Changes to a minibinder against translation initiation factor 1A

The target was translation initiation factor 1A: MAEGDENITNASGEEQQGMRKVKLPKKEQNEMFAVVSKLLGANKILAICQDSKERNCRIPGRMKKRIWLREGDLIIIKIWDFQPTKADVVWRYSNTQKHYLANRGYLKGLPI

The starting binder was: SMYEYLYDYFYNKYMYRVNRGKSRDQIYADMADLLLEYFMDYEPYMDEEDEDDFDEVNQEMHDLVMAYEGQ

Co-folded model of the target and the binder:
């Protein structure tokens, strides 16, 4: 049996992530999809947002402890109330979820 | 403990990829998704201590991957 036992992972794959587990942006909370275009360091990234605008986005402290970001990642951003050229990162998607959302047509307008 | 369980779980995922000869960039991408998907699946069932344990393991795994020299 190989170390890392991917067989257990395969058996656990019966707990499939359905569309119901995939978080979607809440438009009423000024959230939208975005794609990370550049890592700026110091908890900052540049994102191309679904409204075709490029924004400087802050990674809030708790989110920084939870996610590992790379260029090309699909994320949710929340636009700041009084400075709409800026946003916070509020979620990151896995590659599996990114492909699922793309296949379902949720990501039109983004540089996928 | 929850910490020990999580560390062993993710360390095994890491070592599987090391043993298959994956580069650091490939391991980083894989581990980023594995940790995120685990958190998404189990966050509703985590109390604050569980989340702290997860965050600590997450940071340790990040440090481990960044120190990996197999490229």
């Amino acid at each position: 049996m190989a170390e890392g036992d991917e067989n257990i992972t395969n058996a656990s794959g019966e707990e499939q992530q359905g569309m119901r587990k995939v978080k979607l942006p809440k438009k009423e909370q000024n959230e939208m999809f975005a794609v990370v275009s550049k890592l700026l360091g110091a908890n900052k990234i540049l994102a191309i947002c679904q409204d075709s605008k490029e924004r400087n986005c802050r990674i809030p402290g708790r989110m920084k402890k939870r996610i590992w970001l790379r260029e090309g990642d699909l994320i949710i951003i929340k636009i700041w109330d009084f400075q709409p050229t800026k946003a916070d990162v509020v979620w990151r998607y896995s590659n599996t979820q990114k492909h699922y959302l793309a296949n379902r047509g949720y990501l039109k307008g983004l540089p996928i | 403990s929850m910490y020990e369980y999580l560390y062993d779980y993710f360390y095994n995922k890491y070592m599987y990829r090391v043993n298959r000869g994956k580069s650091r960039d490939q391991i980083y991408a894989d581990m980023a998704d594995l940790l995120l998907e685990y958190f998404m699946d189990y966050e509703p069932y985590m109390d604050e201590e569980d989340e702290d344990d997860f965050d600590e393991v997450n940071q340790e795994m990040h440090d481990l991957v960044m120190a990996y020299e197999g490229q």

Nothing was measured in the lab, and all structures and outcomes here are computed predictions.

With Y42D, predicted affinity fell sharply, so the starting design remained the template, the best design so far and the basis for the next change. Tyr42, in the binder's second helix, had only grazed target Glu15, yet the aspartate variant could not be placed reliably on the target. So faint a contact did not explain the loss.

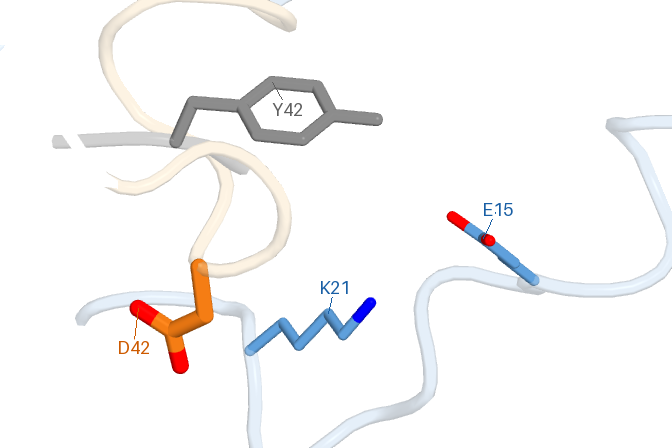
Y42D laid onto the earlier pose near target Glu15 and Lys21, with the old side chain gray, the new one orange and target residues blue. Throughout, dashed lines are the polar contacts of just the one model drawn; the discussion ignores those that don't recur across predictions.

L36F, also in helix 2, was disfavored by the calculation. Leucine had nestled against target Trp91, Arg92 and Tyr93, whereas phenylalanine reached only Trp91. The binder shifted and lost hydrogen bonds to the target backbone at Asn95 and Arg66, suggesting that the rigid ring fitted poorly.

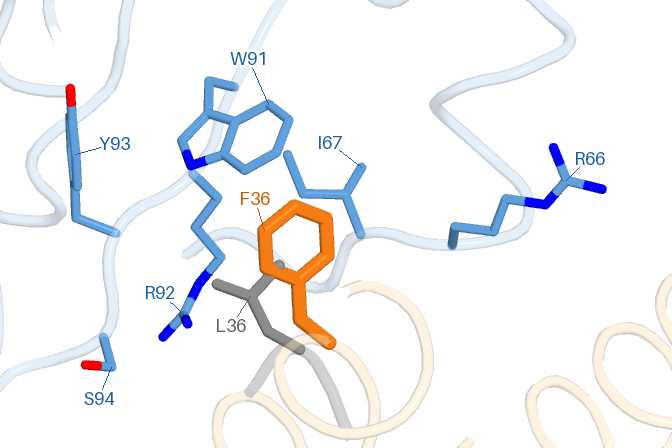
L36F with target Trp91, Arg92 and Tyr93.

Y28V left predicted affinity about level and was not kept. The binder's tyrosine, in helix 2, had rested on target Trp68 and Arg70. The smaller valine retained only Arg70, at no evident cost on this template.

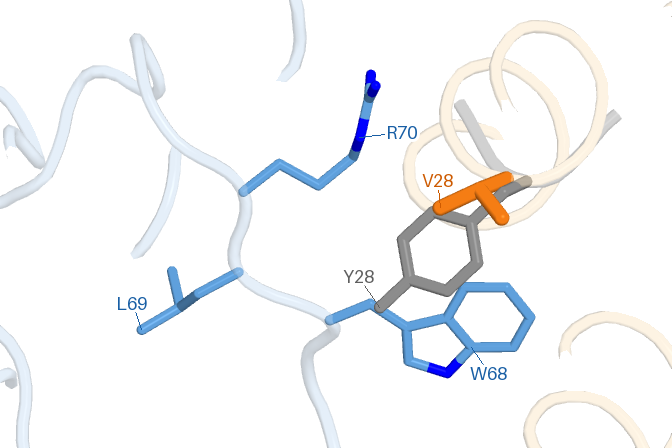
Y28V with target Trp68, Leu69 and Arg70.

H62V, in the binder's third helix, was expected to reduce affinity greatly. Histidine had lain against target Trp68, and with valine no dependable binding arrangement emerged. A short, branched side chain may be a poor substitute for a flat ring beside tryptophan.

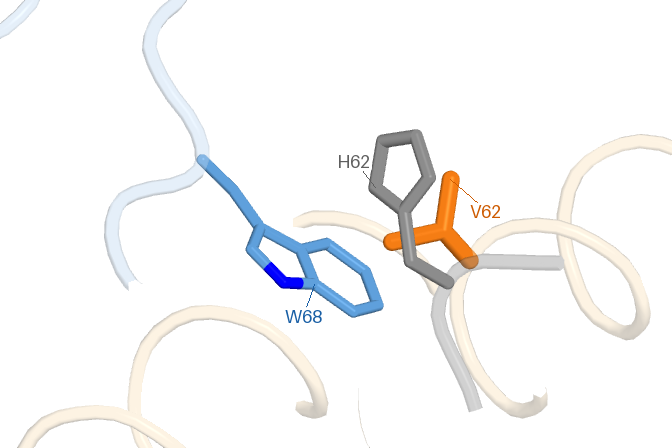
H62V with target Trp68.

M40E raised predicted affinity and became the template. Methionine, in helix 2, had touched target Trp91 and Gln97. Glutamate stayed against Trp91 and formed hydrogen bonds to both, as a carboxylate can with indole and amide NH groups. This apparently outweighed the loss of binder Asn58's hydrogen bond to the backbone of target Lys65.

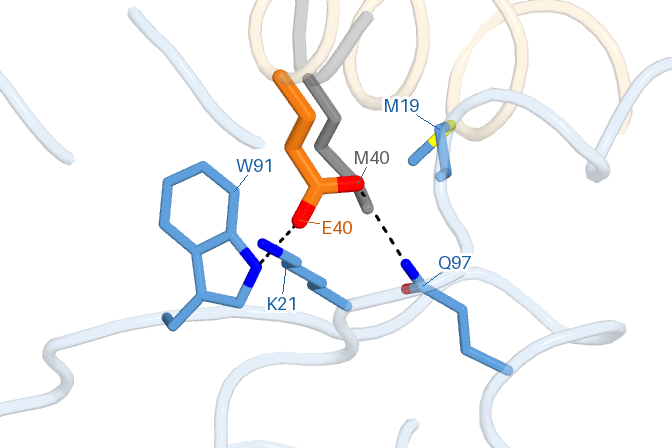
M40E with target Trp91 and Gln97.

On this new template, D33N was strongly disfavored by the calculation. Binder Asp33, in helix 2, had made a salt bridge with target Arg92 and a hydrogen bond to the Asn95 backbone. Neutral asparagine lost both, keeping just the contact with target Ser94, and the binder moved. The charge probably anchored this stretch of helix.

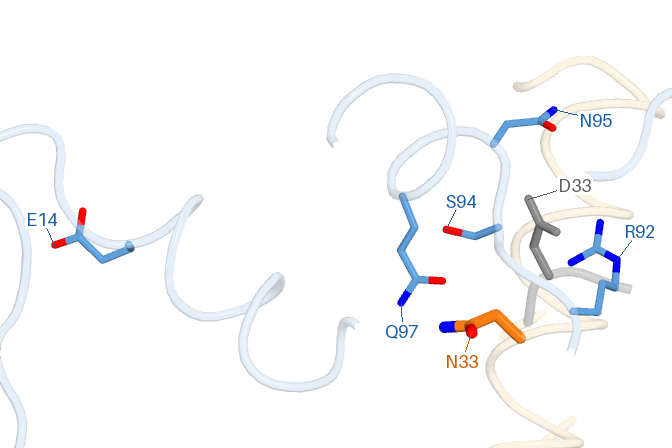
D33N with target Arg92, Ser94 and Asn95.

The A29E variant was expected to be a weaker binder. Alanine, in helix 2, had scarcely reached target Arg70. Glutamate formed salt bridges with target Arg70 and Arg92 but also approached the negatively charged Asp73. The binder shifted, and its Asp33 and Glu37 lost hydrogen bonds, so repulsion and displacement may have outweighed the new pairings.

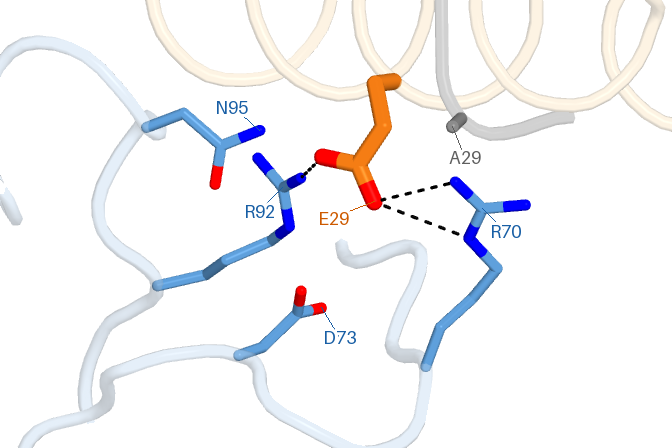
A29E with target Arg70, Asp73 and Arg92.

Predicted affinity fell with E37D. Binder Glu37, in helix 2, had leaned on target Ser94 and hydrogen-bonded to it, while aspartate paired with target Arg20 instead. Since the charge was unchanged, the shorter reach was the likely problem.

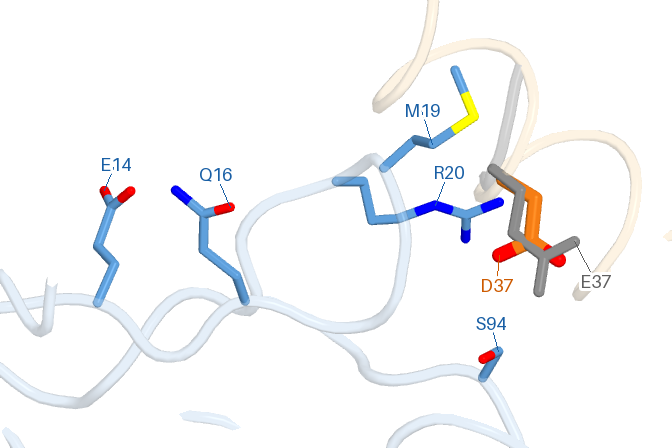
E37D with target Arg20 and Ser94.

L36D was expected to reduce affinity severely. Leucine's contacts along target Trp91 to Ser94 gave way to a salt bridge with Arg92, and binder Glu37 and Glu40 lost hydrogen bonds. Together with the phenylalanine result, this suggested that the site needed a nonpolar side chain of moderate size.

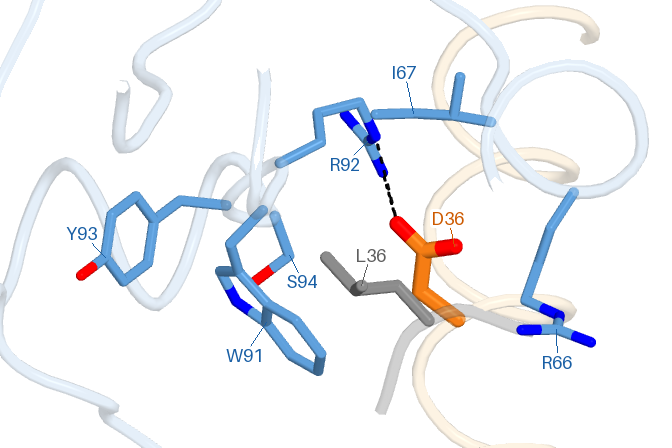
L36D with target Trp91, Arg92, Tyr93 and Ser94.

The calculation was indifferent to Y28F, and tyrosine stayed. Phenylalanine preserved the contacts with target Trp68 and Arg70 but lacked the hydrogen bond that tyrosine made to the Leu69 backbone in this template. The hydroxyl seemed dispensable, although binder Asn58 regained its bond to target Lys65, which may have compensated.

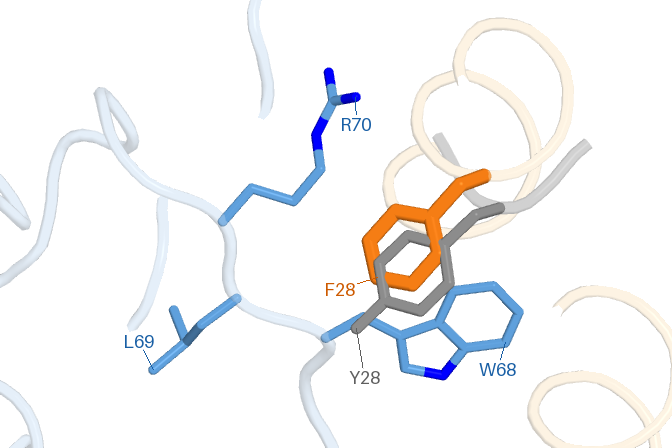
Y28F with target Trp68, Leu69 and Arg70.

E37A brought a steep fall in predicted affinity. Alanine gave up the hydrogen bond to target Ser94 and found no lasting partner, while binder Asp33, Leu36 and Glu40 also lost interactions. The long glutamate may have helped hold its neighbors in place.

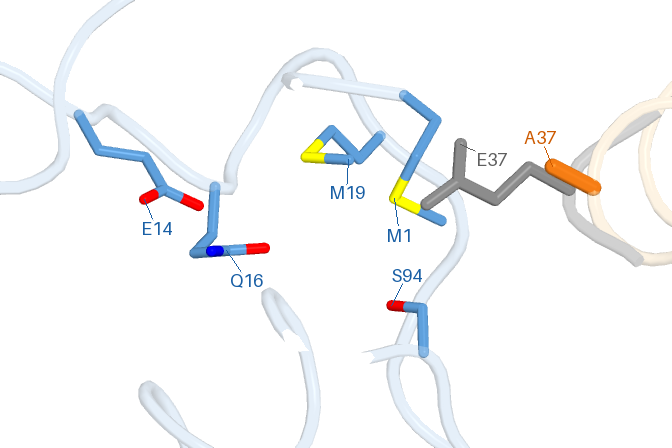
E37A with target Met19 and Ser94.

Y28V, now tried on the template carrying M40E, was disfavored by the calculation. Valine still touched target Trp68 and Arg70 but lost the hydrogen bond to the Leu69 backbone. Phenylalanine had lost that bond harmlessly, so the missing ring was the likelier cause in this background.

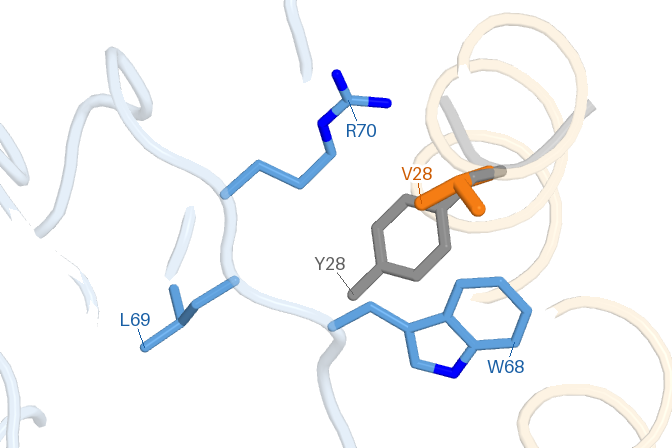
Y28V beside target Trp68, Leu69 and Arg70.

D52N made little difference to predicted affinity and was not adopted. Binder Asp52, in helix 3, had formed a salt bridge with target Arg62, whereas asparagine made no persistent contact. That pairing presumably contributed little, as is common for salt bridges exposed to water.

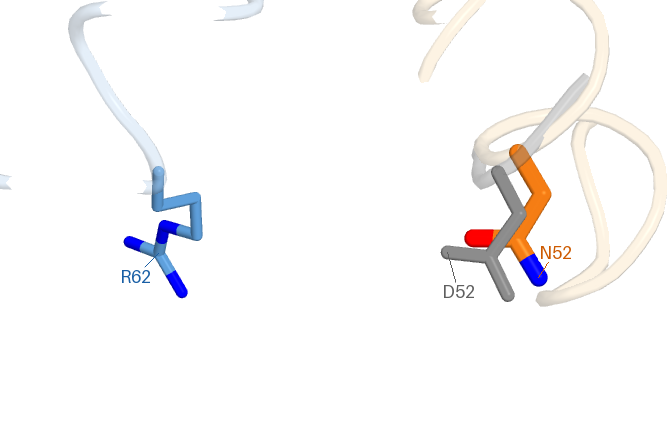
D52N with target Arg62.

F39S was expected to give a much weaker binder. Phenylalanine, in helix 2, had pressed against target Arg66 and Trp91, but serine only brushed Arg66. The binder shifted and lost contacts with target Tyr93, Ser94 and Asn95. Binder Phe54 came against target Arg66, apparently without making up for the missing ring.

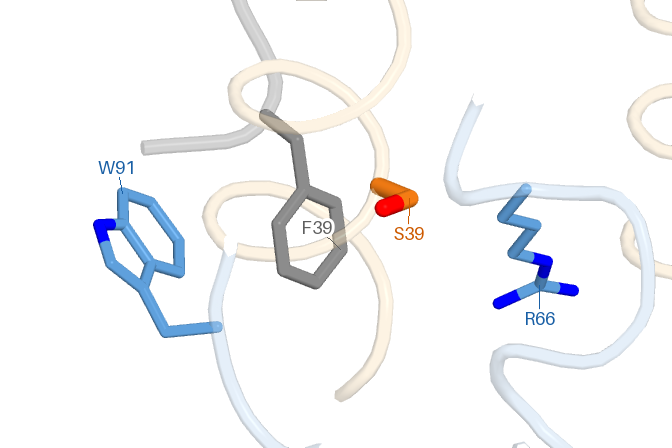
F39S with target Arg66 and Trp91.

A29D was favored by the calculation and joined M40E in the template. Where alanine had hardly met the target, aspartate formed a salt bridge with target Arg92, touched Ser94 and Asn95, and hydrogen-bonded to the Asn95 backbone. The binder repositioned, with Asp29 taking over the salt bridge and hydrogen bond from Asp33, and Leu36 trading target Tyr93 for Met63. Being shorter than glutamate, aspartate may have avoided repulsion from target Asp73.

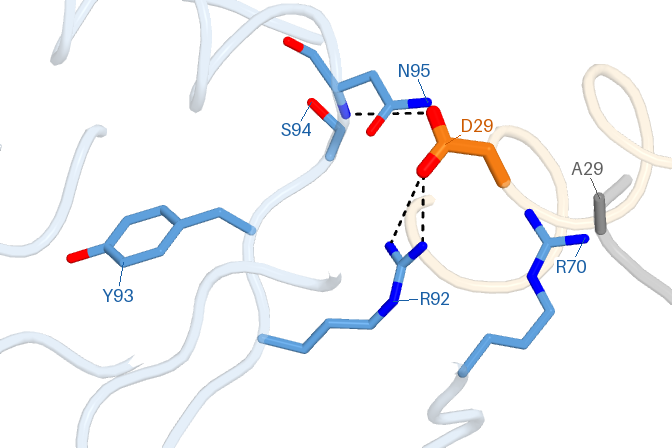
A29D with target Arg92, Ser94 and Asn95.

Y28M lowered predicted affinity markedly. Methionine touched target Trp68 and Arg70 just as tyrosine had, but the binder shifted, and its Asp29 lost the contact with target Ser94 and the bond to Asn95. A flexible chain perhaps positioned the helix less well than a ring.

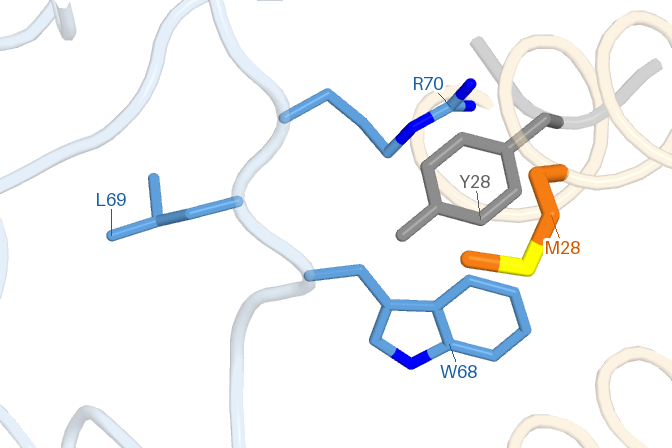
Y28M with target Trp68, Leu69 and Arg70.

D33N, repeated with Asp29 present, was expected to enhance affinity and was carried forward. Both aspartate and asparagine simply rested against target Ser94, so this time there was no salt bridge to lose. Binder Asp55 gained contact with target Lys65, while binder Tyr16 left target Glu14. These contacts offered no clear explanation, but removing a charge one helical turn from Asp29 may have eased repulsion within the binder.

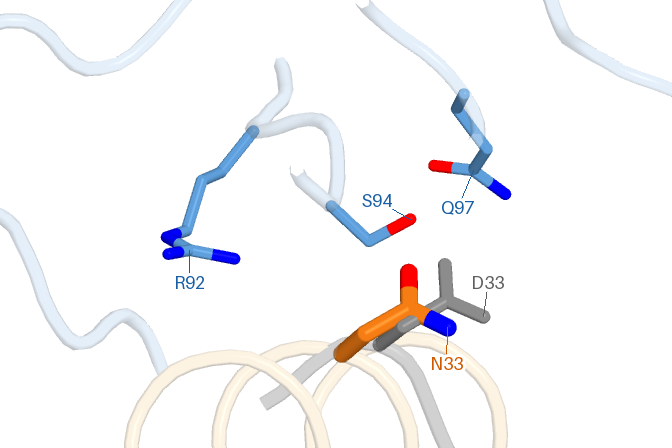
D33N with target Arg92, Ser94 and Gln97.

Predicted affinity held roughly steady with E51Q, leaving the template as it was. In helix 3, glutamate's salt bridge to target Arg66 became a hydrogen bond from glutamine. A neutral polar partner seemed sufficient, possibly because binder Asp55 also paired with that arginine.

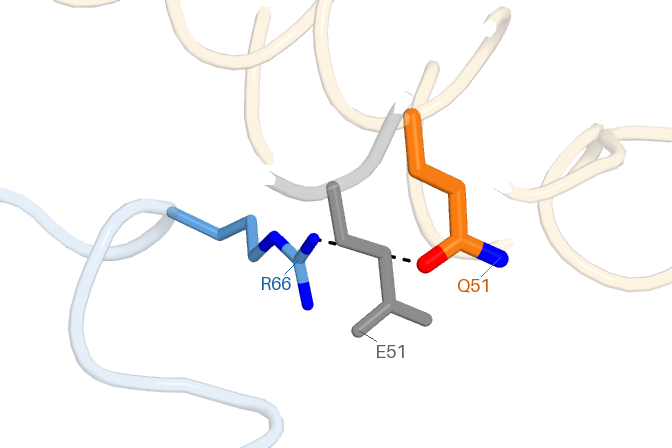
E51Q with target Arg66.

The best design overall combined A29D, D33N and M40E. It had a confidently modelled interface and was strongly favored over the start by the calculation.

Its sequence was: SMYEYLYDYFYNKYMYRVNRGKSRDQIYDDMANLLLEYFEDYEPYMDEEDEDDFDEVNQEMHDLVMAYEGQ

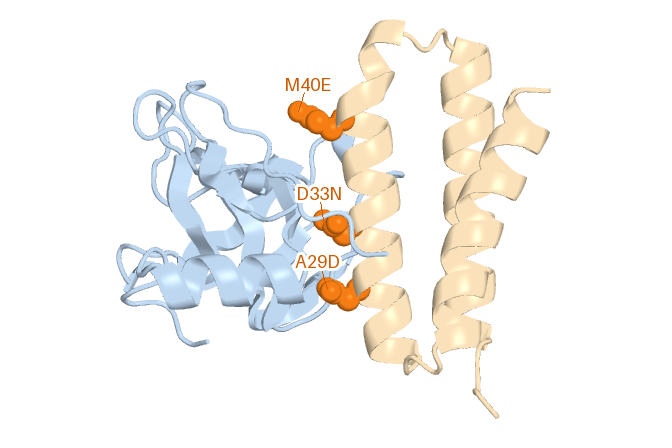
The whole final complex, with the target pale blue, the binder pale orange and the side chains changed by A29D, D33N and M40E as orange spheres.

Against this target, the predictions favored a well-fitted nonpolar core bordered by carefully placed acids. In the binder, that meant leucine at 36 against target Trp91 and Arg92, phenylalanine at 39 against target Arg66, and histidine at 62 and an aromatic ring at 28 against target Trp68. Binder Met31, Ala32, Leu35, Asn58, Met61 and Val65 also surrounded that tryptophan but were never varied.

Among the binder's polar positions, the calculation preferred aspartate at 29 for target Arg92 and Asn95, with asparagine at 33 only once Asp29 was present. It favored glutamate at 37 and 40, which in the final model both touched target Trp91, the former pairing with target Arg20 and the latter with Lys23 and Arg62. The charges at binder positions 51 and 52 each appeared optional. The predictions argued against phenylalanine or aspartate at 36, giving up the rings at 28, 39 or 62, shortening Glu37, placing the longer glutamate at 29, and leaving target Arg92 without an acidic partner.